User: What catches my eye on this target is a tryptophan in a loop near the start of its chain, with hydrophobic and charged neighbors around it. The target is an alpha galactosidase C-terminal beta sandwich domain-containing protein from Actinomycetes, and the binder is a 70-residue minibinder. I'd like to go through its mutations one mutant at a time.
The target sequence: MDPSAGWALIHYDPDSAQPGTVQTKYYLLAQFTRHIRPGMRILDTGSDHAVAAYDPAARRLVLVAVNPGAAQTLTFDLSRFGQVTGGAGGLVPRWSTHTSGTGDLYTARRDTALDGKRLSVPFAEKSVQTFQIDGVVE
The starting binder, our first template: MSLTKLHKMMAKILKALDKYVEEKGYENVDAILYEYLDEDGEEMYRVILEFDKGDYKTFYFNEEGDLIDV

This is the structural model for those sequences.
């Protein structure tokens, strides 16, 4: 019996030849599947490198963003929303996965806060981050 | 699979699921996503949605995020 994690359960192919490769792909998919629940409204971000899902009842925006290249800081402009508060002190929980195999693997971090309706976050080379932004009202 | 391709695939899958859940008058939905290889060795994805009252819906997607008619 597989453990249930709601949306996030991913069935691995046991014939995979590279355990490290399977582990990394699992966590890359988890960046989406552990945070975006069925029924959240999928918003158009205007970017091939960002997916946004909004739950109006929970006032929660989930943002999954990818950096496909060299390390860089990405800035997300949330001015389309009427309110963007975040947690205490503007806190935005984030989860990070690096494709290097030796860095973050769906690693939770609590080191990021909003600056008004903007969020600026350093991304490692070839990495994915998911942000849970509370207090978001249309 | 590149990160750009992975993002595009997931965006398409999530949009397709969102559309279907809206059509059903969605209340509570659980989902399980599976990765598998088809008979030709191609990466495929299966999503099982479970609705209230025991209803189920299964979707199949290729690695581009396209819904496959089964």
């Amino acid at each position: 019996m597989d453990p249930s994690a709601g949306w996030a359960l991913i069935h691995y192919d046991p014939d995979s030849a590279q355990p490290g490769t399977v582990q990394t792909k699992y966590y890359l998919l988890a960046q989406f599947t552990r945070h975006i629940r069925p029924g959240m409204r999928i918003l158009d971000t205007g970017s091939d490198h960002a997916v946004a899902a909004y739950d109006p009842a929970a006032r929660r925006l989930v943002l999954v963003a990818v950096n496909p290249g060299a390390a860089q800081t990405l800035t997300f402009d949330l001015s389309r929303f009427g309110q963007v508060t975040g947690g205490a002190g503007g806190l935005v929980p984030r989860w990070s996965t690096h494709t290097s195999g030796t860095g973050d693997l769906y690693t939770a971090r609590r080191d990021t806060a909003l600056d008004g309706k903007r969020l600026s976050v350093p991304f490692a080379e070839k990495s994915v981050q998911t942000f849970q932004i509370d207090g978001v009202v249309e | 699979m590149s990160l750009t391709k992975l993002h595009k695939m997931m965006a398409k899958i999530l949009k397709a699921l969102d559309k279907y859940v809206e059509e059903k008058g969605y209340e509570n939905v659980d989902a399980i996503l599976y990765e598998y290889l088809d008979e030709d060795g191609e990466e495929m994805y299966r999503v099982i949605l479970e609705f209230d009252k025991g209803d189920y819906k299964t979707f199949y997607f290729n690695e581009e995020g396209d819904l496959i008619d089964v």

Advisor: That tryptophan is Trp7. In the starting model, Leu14, Leu17 and Ala31 of the binder all lie against it. Binder helix 1 also covers target Phe32 and the strand residues around Val51 and Val66, while binder Glu35 and Glu43 pair with target Lys25. Every structure and every outcome discussed here is computational, a computed prediction and not an experimental measurement, so whether any of these designs really binds is unknown.

User: Start beside Trp7, then. What does Leu17Trp/Ala31Leu do, with one change on the helix and one on the first strand?

Advisor: This mutant scores far below the template, which stays as it is. In the template, Leu17 touches target Trp7, and Ala31 touches Trp7 and Pro38. The mutant gives no reliable model of the complex, so its new contacts can't be read. Both mutations add bulk where the binder already meets the target, so crowding is a plausible cause, but the two can't be separated.

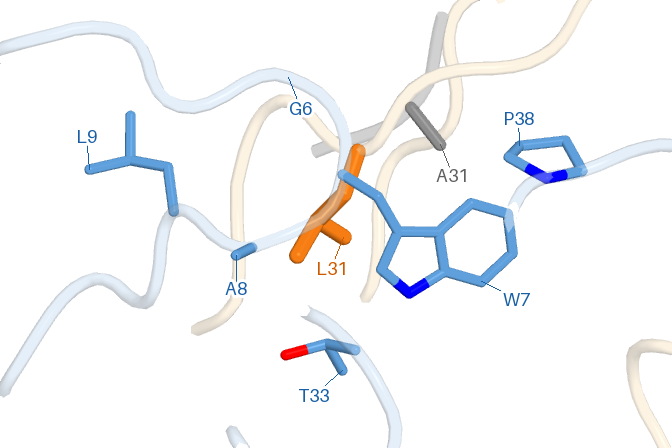
Binder Ala31Leu laid onto the earlier design's pose, with the old side chain gray, the new one orange, and target residues including Trp7 and Pro38 blue. These views use one predicted model apiece and draw its polar contacts as dashes; some don't hold up in repeat predictions, and the text doesn't count them.

User: Next is Lys15Ala/Glu43Arg. Lys15 is on the helix near target Ile42, and Glu43 is on the second strand.

Advisor: The calculation disfavors it, and the template is unchanged. Glu43 forms a salt bridge with target Lys25; Arg43 instead puts a second positive charge near that lysine, which probably hurts. The shorter Ala15 has only a marginal contact with Ile42, and Ala31 loses Pro38. Either mutation could contribute.

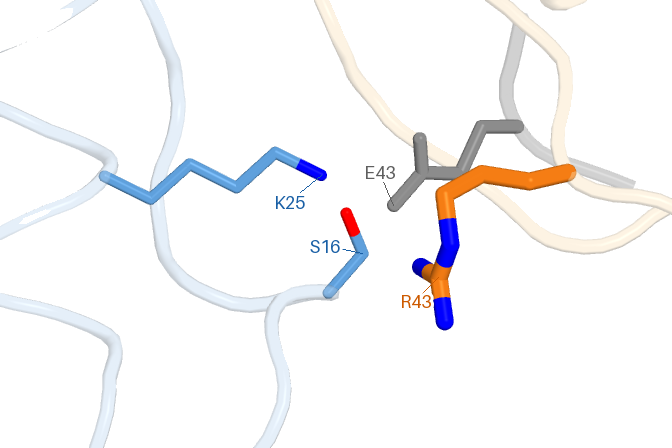
Binder Glu43Arg near target Lys25 and Ser16.

User: What about Leu14Tyr/Glu35Leu? The first swaps an aliphatic side chain for an aromatic one on the helix, and the second removes a charge from the first strand.

Advisor: This pair scores above the template and becomes the new template. Tyr14 keeps Leu14's contacts with target Trp7, Ile36 and Ile42, adds Phe32, and its side chain hydrogen-bonds to the backbone of Phe32 and Thr33. Leu35 gives up the salt bridge with Lys25 but still rests against that residue, and its backbone hydrogen-bonds with that of His11. Tyrosine's mix of aromatic surface and polar group likely suits this spot, though the pair doesn't show how much each mutation gives.

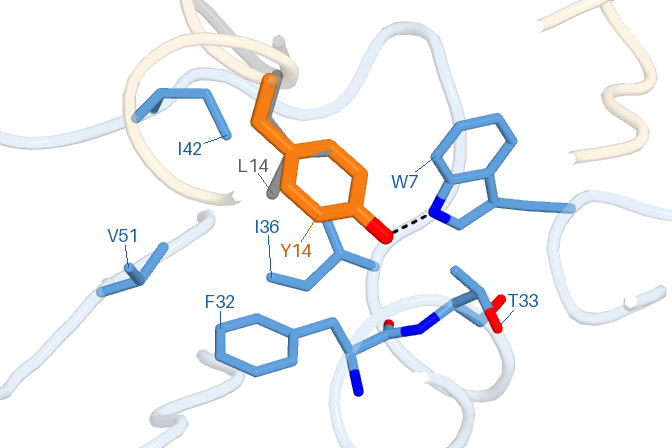
Binder Leu14Tyr among target residues Trp7, Phe32, Thr33, Ile36, Ile42 and Val51.

User: With Tyr14 and Leu35 in place, try Ile32Glu, a hydrophobic-to-acidic change on the first strand.

Advisor: It scores level with the template, so it is not carried forward. Ile32 has only slight contact with target Trp7 and Leu9, while Glu32 sits against His11. With so little contact to lose, the position probably tolerates a charged side chain.

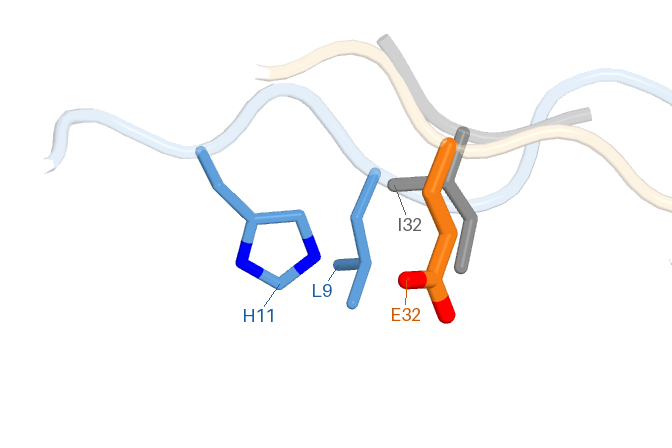
Binder Ile32Glu beside target Leu9 and His11.

User: And Asp18Glu on the helix? The charge stays the same and the side chain gets longer.

Advisor: The calculation favors it, and Glu18 joins the template. Asp18 touches target Ile42 and hydrogen-bonds to its backbone. Glu18 keeps that hydrogen bond and reaches Arg41, where the longer acidic chain probably benefits from the opposite charge. Leu17 also gains Pro38, while Tyr14 loses its hydrogen bond to the backbone of Thr33.

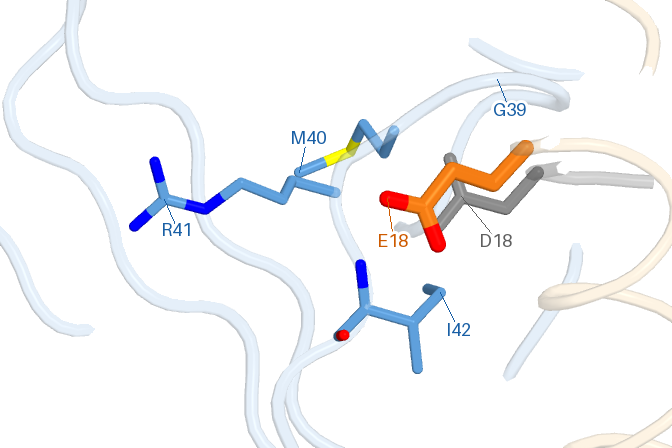
Binder Asp18Glu near target Gly39, Met40, Arg41 and Ile42.

User: Back to position 15. How does Lys15Tyr fare against target Ile42?

Advisor: It falls far below the template, which stands. Lys15 and Tyr15 both touch Ile42, so the direct contact doesn't explain the drop. The differences lie nearby: Leu17 loses target Pro38, Val21 loses Gly39, and Tyr14 trades its hydrogen bond to the backbone of Ile36 for one to Thr33. The bulkier ring may disturb the fit of the helix.

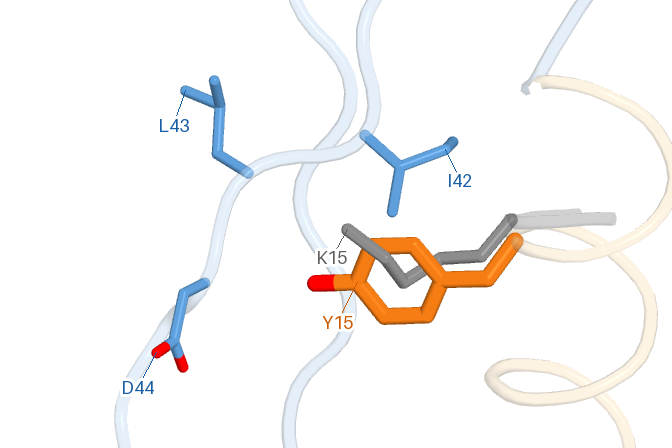
Binder Lys15Tyr near target Ile42, Leu43 and Asp44.

User: Now Val21Ser/Ile32Trp, a small polar residue near the end of the helix and a large aromatic one on the first strand.

Advisor: This mutant scores below the template and is dropped. Val21 touches target Gly39, but Ser21 has no lasting contact. Trp32 moves onto Gly6. Asp30 gains a salt bridge with target Arg37 and Asn28 reaches Pro38, yet Leu17 loses Pro38 and Glu18 loses Arg41. The contacts don't show which mutation is responsible.

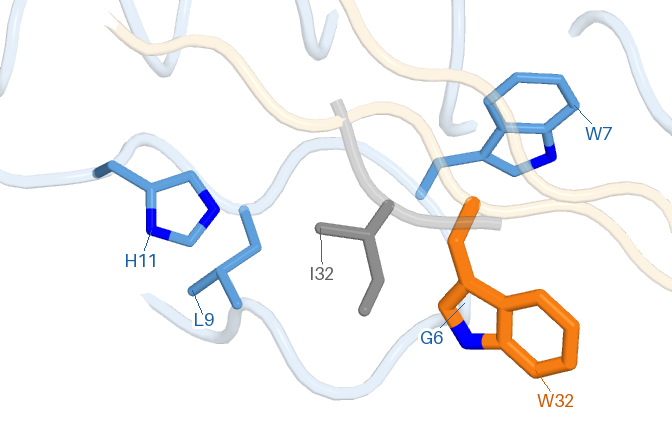
Binder Ile32Trp near target Gly6, Trp7, Leu9 and His11.

User: Lys15Glu/Leu37Glu places two acids, one on the helix and one on the first strand. What happens?

Advisor: The result is far below the template, so neither is kept. Leu37 lies against target Ser16, whereas Glu37 has only faint contact with Ser16 and Asp15. An acid close to Asp15 is likely unwelcome because the charges match. Glu15 also loses Ile42, so the blame may be shared.

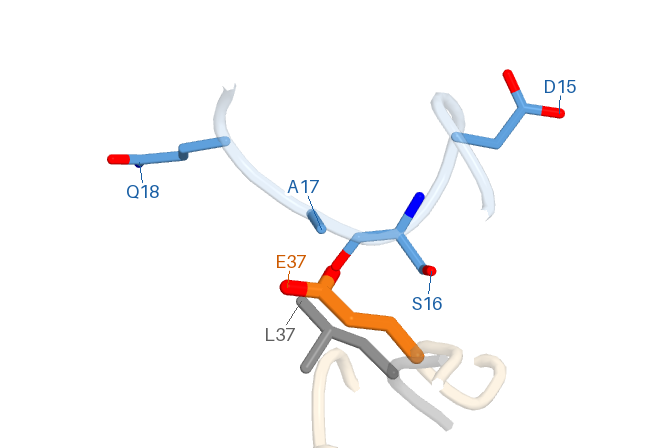
Binder Leu37Glu near target Asp15, Ser16, Ala17 and Gln18.

User: Take Ala31 again, this time with the small polar change Ala31Ser.

Advisor: The calculation disfavors it, and Ala31 stays. Ser31 still touches target Trp7 and Pro38, but the backbone hydrogen bond between position 31 and Ala8 is gone. Leu17 also loses Pro38, and Val21 loses Gly39. The added polarity may suit this hydrophobic patch poorly.

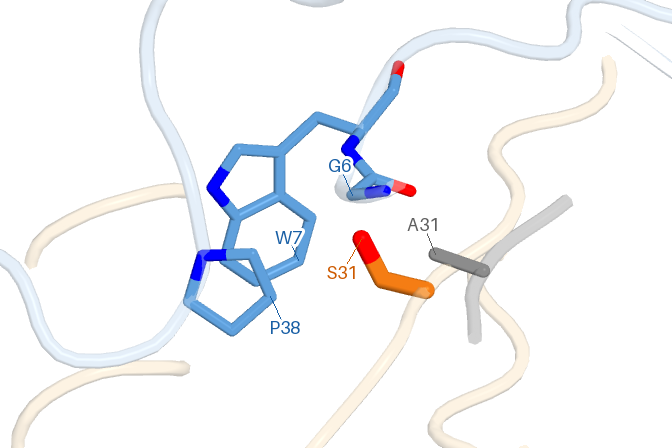
Binder Ala31Ser beside target Gly6, Trp7 and Pro38.

User: How about Leu17Ile, which keeps the same atoms in a different arrangement?

Advisor: It scores below the template, and Leu17 is retained. Leucine touches target Trp7 and Pro38; isoleucine holds no steady contact with the target. The two are equal in size and both hydrophobic, so side-chain shape is the likely reason. Val21 and Leu49 also lose their contacts with Gly39 and Pro38.

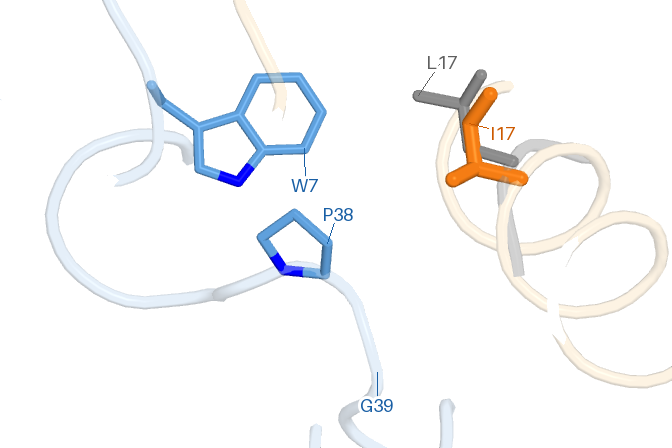
Binder Leu17Ile near target Trp7, Pro38 and Gly39.

User: Then Glu18Asn/Tyr36Phe. One removes a charge from the helix, the other a hydroxyl from the first strand.

Advisor: The mutant lands far below the template, which doesn't change. Asn18 hydrogen-bonds to the backbone of target Gly39 and Met40 in place of Ile42, and loses Arg41. Phe36 has much weaker contact with Asp13 than Tyr36 does. Losing the negative charge near Arg41 may matter, but the paired change at 36 leaves that unproven.

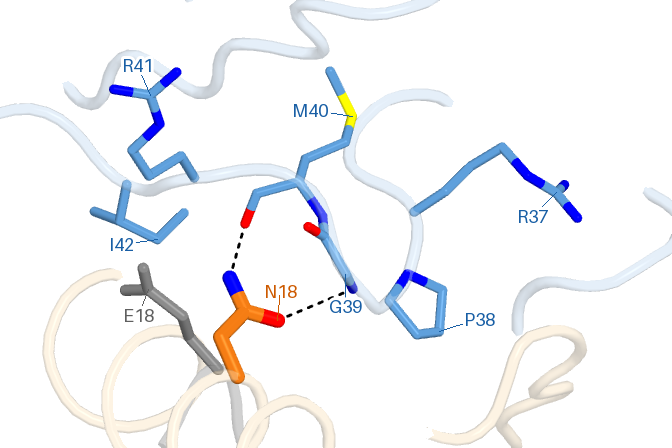
Binder Glu18Asn near target Arg37, Pro38, Gly39, Met40, Arg41 and Ile42.

User: What does Leu33Phe/Glu43His give, with a larger side chain on the first strand and a new partner for target Lys25?

Advisor: It is disfavored, and both original residues stay. Phe33 reaches target Thr33 and keeps its backbone hydrogen bond with Leu9, but not the one with His11. His43 loses the salt bridge and has little contact with Lys25, although binder Glu63 picks up a salt bridge there. Leu35 also loses Tyr12 and its backbone hydrogen bond with Asp13. Losing the acid at 43 is a plausible cost, but not an isolated one.

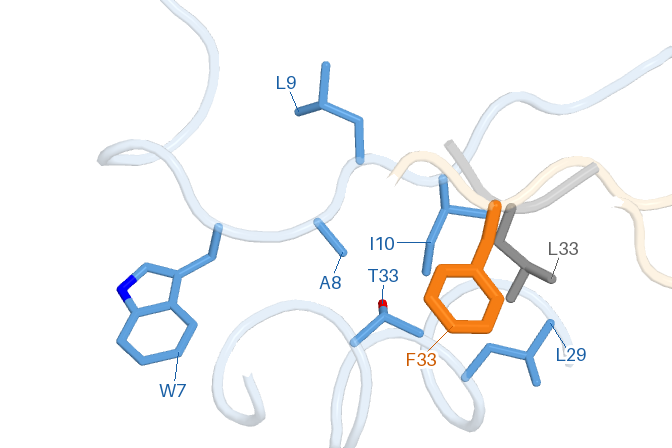
Binder Leu33Phe near target Trp7, Ala8, Leu9, Ile10, Leu29 and Thr33.

User: Position 15 once more, with Lys15His.

Advisor: This one also scores below the template, so Lys15 remains. His15 touches target Ile42 just as lysine does, so that contact offers no explanation. Around it, Leu17 loses Pro38, Val21 loses Gly39, and Tyr14 loses its hydrogen bond to the backbone of Ile36. Why histidine would cause this is unclear.

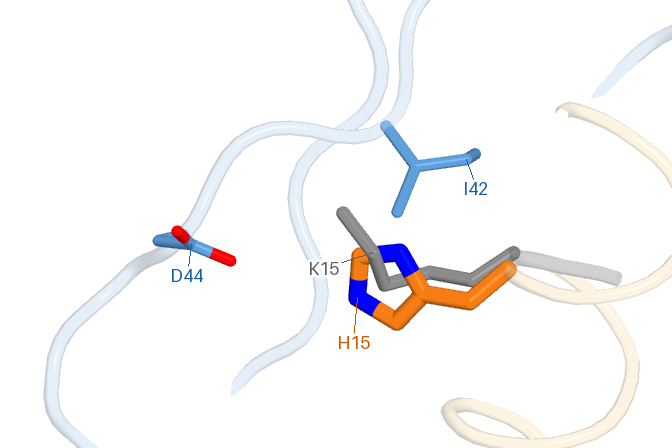
Binder Lys15His near target Ile42 and Asp44.

User: Consider Glu18Leu/Val21Tyr, two mutations on the same stretch of helix.

Advisor: The calculation strongly disfavors the pair, and the template holds. Leu18 touches target Ile42 but loses both Arg41 and the hydrogen bond to the backbone of Ile42, which a hydrocarbon side chain cannot make. Tyr21 reaches Trp7 and Pro38, while Leu17 loses Pro38 and Tyr14 loses Ile42. The new aromatic contacts do not make up for the rest, and the two effects stay entangled.

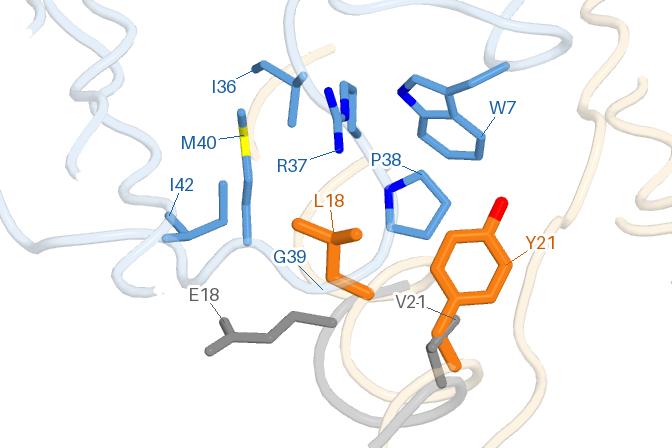
Binder Glu18Leu and Val21Tyr near target Trp7, Ile36, Arg37, Pro38, Gly39, Met40 and Ile42.

User: And Glu18Asp/Tyr36Lys? That returns the shorter acid to position 18 and puts a positive charge near target Asp13.

Advisor: It scores far below the template, so neither is adopted. Asp18 keeps the hydrogen bond to the backbone of Ile42 but no longer reaches Arg41, probably because it is shorter. Lys36 does form a salt bridge with Asp13, yet that gain doesn't rescue the score. Leu17 and Val21 lose Pro38 and Gly39 as well.

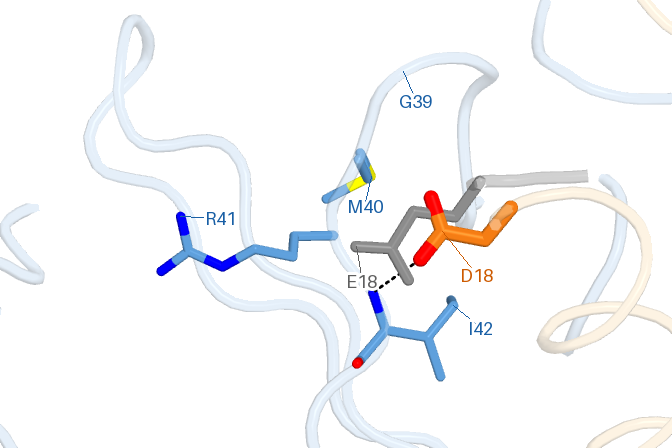
Binder Glu18Asp near target Gly39, Met40, Arg41 and Ile42.

User: Next, His7Ile/Ile32Glu. Position 7 faces the target's central strands, and Glu32 returns on the current template.

Advisor: This mutant scores above the template and replaces it. His7 hydrogen-bonds to the backbone of target Ala50, Val51 and Val64. Ile7 gives those up but still lies against Phe32, His49, Ala50, Val51, Ala65 and Val66. A hydrophobic side chain likely suits this largely nonpolar pocket better. Glu32 has only light contact with Ala8, Leu9 and His11, and it scored level when tried alone on an earlier template, so Ile7 is the likelier source of the gain, though not a proven one.

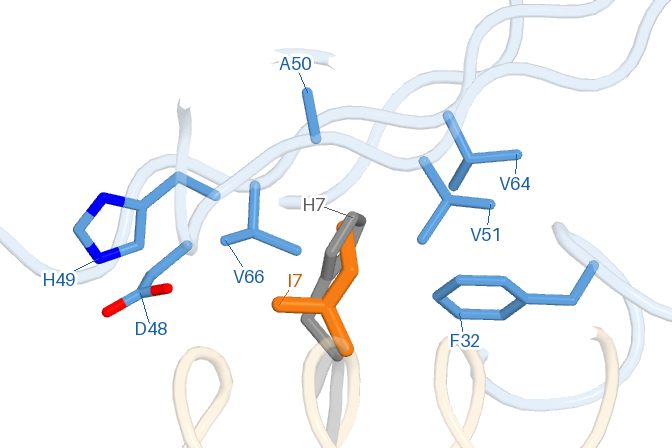
Binder His7Ile near target Phe32, Asp48, His49, Ala50, Val51, Val64 and Val66.

User: With Ile7 and Glu32 now in the template, what about Met10Leu/Glu18Lys, both on the helix?

Advisor: It comes out far below the template, which is kept. In the template, Met10 touches target Phe32, and Glu18 touches Gly39 and Arg41 while hydrogen-bonding to the backbone of Ile42. The mutant has no trustworthy predicted pose, so its contacts can't be compared. Lys18 would bring a positive charge toward Arg41, a likely penalty, but Met10Leu may also play a part.

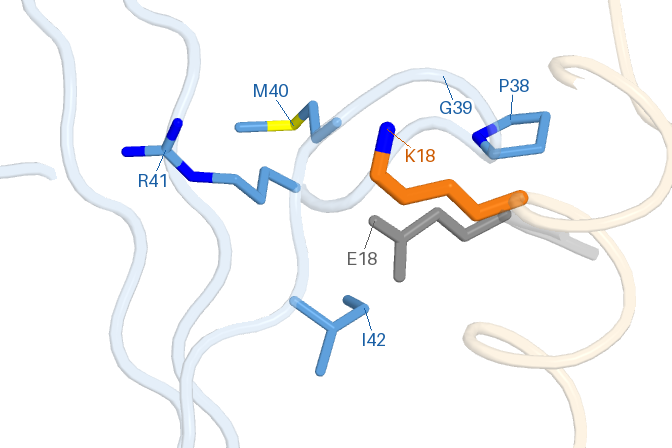
Binder Glu18Lys near target Pro38, Gly39, Met40, Arg41 and Ile42.

User: Now Leu37Ala/Val47Ala, which trims one side chain on each strand.

Advisor: The mutant scores far below the template, so both larger residues stay. Ala37 keeps only weak contact with target Ser16 and Asp13, consistent with its smaller size. Position 47 has no steady target contact before or after, so the interface can't say whether Val47Ala matters. Elsewhere, Val21 loses Gly39 and Leu33 loses its backbone hydrogen bond with Leu9.

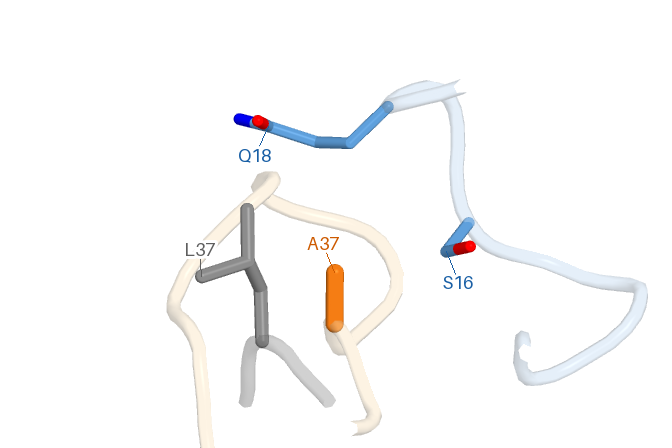
Binder Leu37Ala near target Ser16 and Gln18.

User: And Thr4Glu/Leu35Val, at the start of the helix and on the first strand?

Advisor: It scores level with the template and is not carried forward. Thr4 touches and hydrogen-bonds to target His49; Glu4 moves to Pro68 instead. Val35 keeps the backbone hydrogen bonds with His11 and Asp13 and the contact with Tyr12, but loses Lys25, probably because it is shorter. The pair can't show whether one change offsets the other.

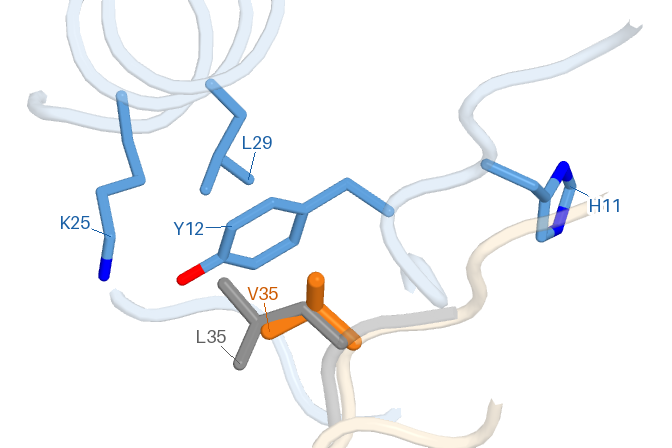
Binder Leu35Val near target His11, Tyr12, Lys25 and Leu29.

User: Which design stands at the end, and how does it compare with the start?

Advisor: The best is the template carrying His7Ile, Leu14Tyr, Asp18Glu, Ile32Glu and Glu35Leu. It scores far above the starting design, and its predicted interface is confident.
The final binder sequence: MSLTKLIKMMAKIYKALEKYVEEKGYENVDAELYLYLDEDGEEMYRVILEFDKGDYKTFYFNEEGDLIDV

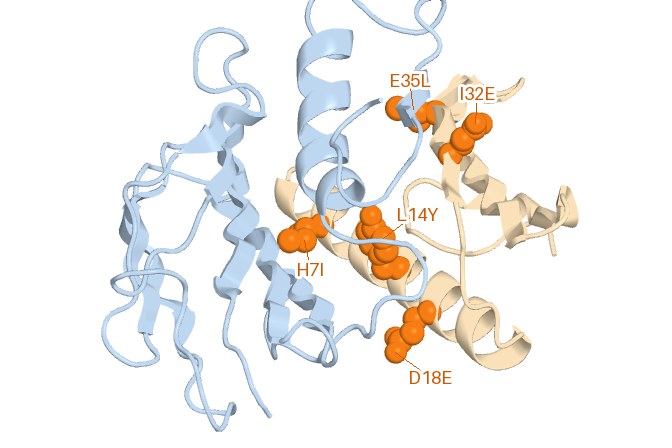
The whole final complex, with the target pale blue, the binder pale orange, and the side chains that differ from the start shown as orange spheres.

User: So what does this target want from a binder?

Advisor: The predictions favor a helix with a hydrophobic face. Isoleucine at 7 suits the pocket formed by target Phe32, Val51 and Val66, and tyrosine at 14 suits the area around Trp7, Phe32 and Ile36, though each arrived with a second mutation. Leucine at 17 is better supported, since isoleucine alone scores lower.

At 18, the predictions favor glutamate, long enough to reach Arg41 while hydrogen-bonding to the backbone of Ile42. Its gain over aspartate is seen in isolation; asparagine, leucine and lysine also score lower, but always with a partner mutation. Lysine is the best residue tried at 15: tyrosine and histidine each fail alone, for reasons the contacts leave open.

On the first strand, alanine is favored at 31 against Trp7 and Pro38. Serine alone is disfavored, and leucine fails as part of a pair. Leucine at 37 looks worth keeping, since glutamate and alanine both fall far below, again in pairs. Position 35 appears to accept leucine or valine while its backbone hydrogen bonds persist, and position 32 tolerates glutamate.

On the second strand, an acid at 43 facing Lys25 looks preferable to arginine or histidine, though neither was tested alone. Overall, the predictions advise against matching charges near Lys25, Arg41 or Asp15, and against assuming that one new contact, even a salt bridge, will repay a disturbed helix.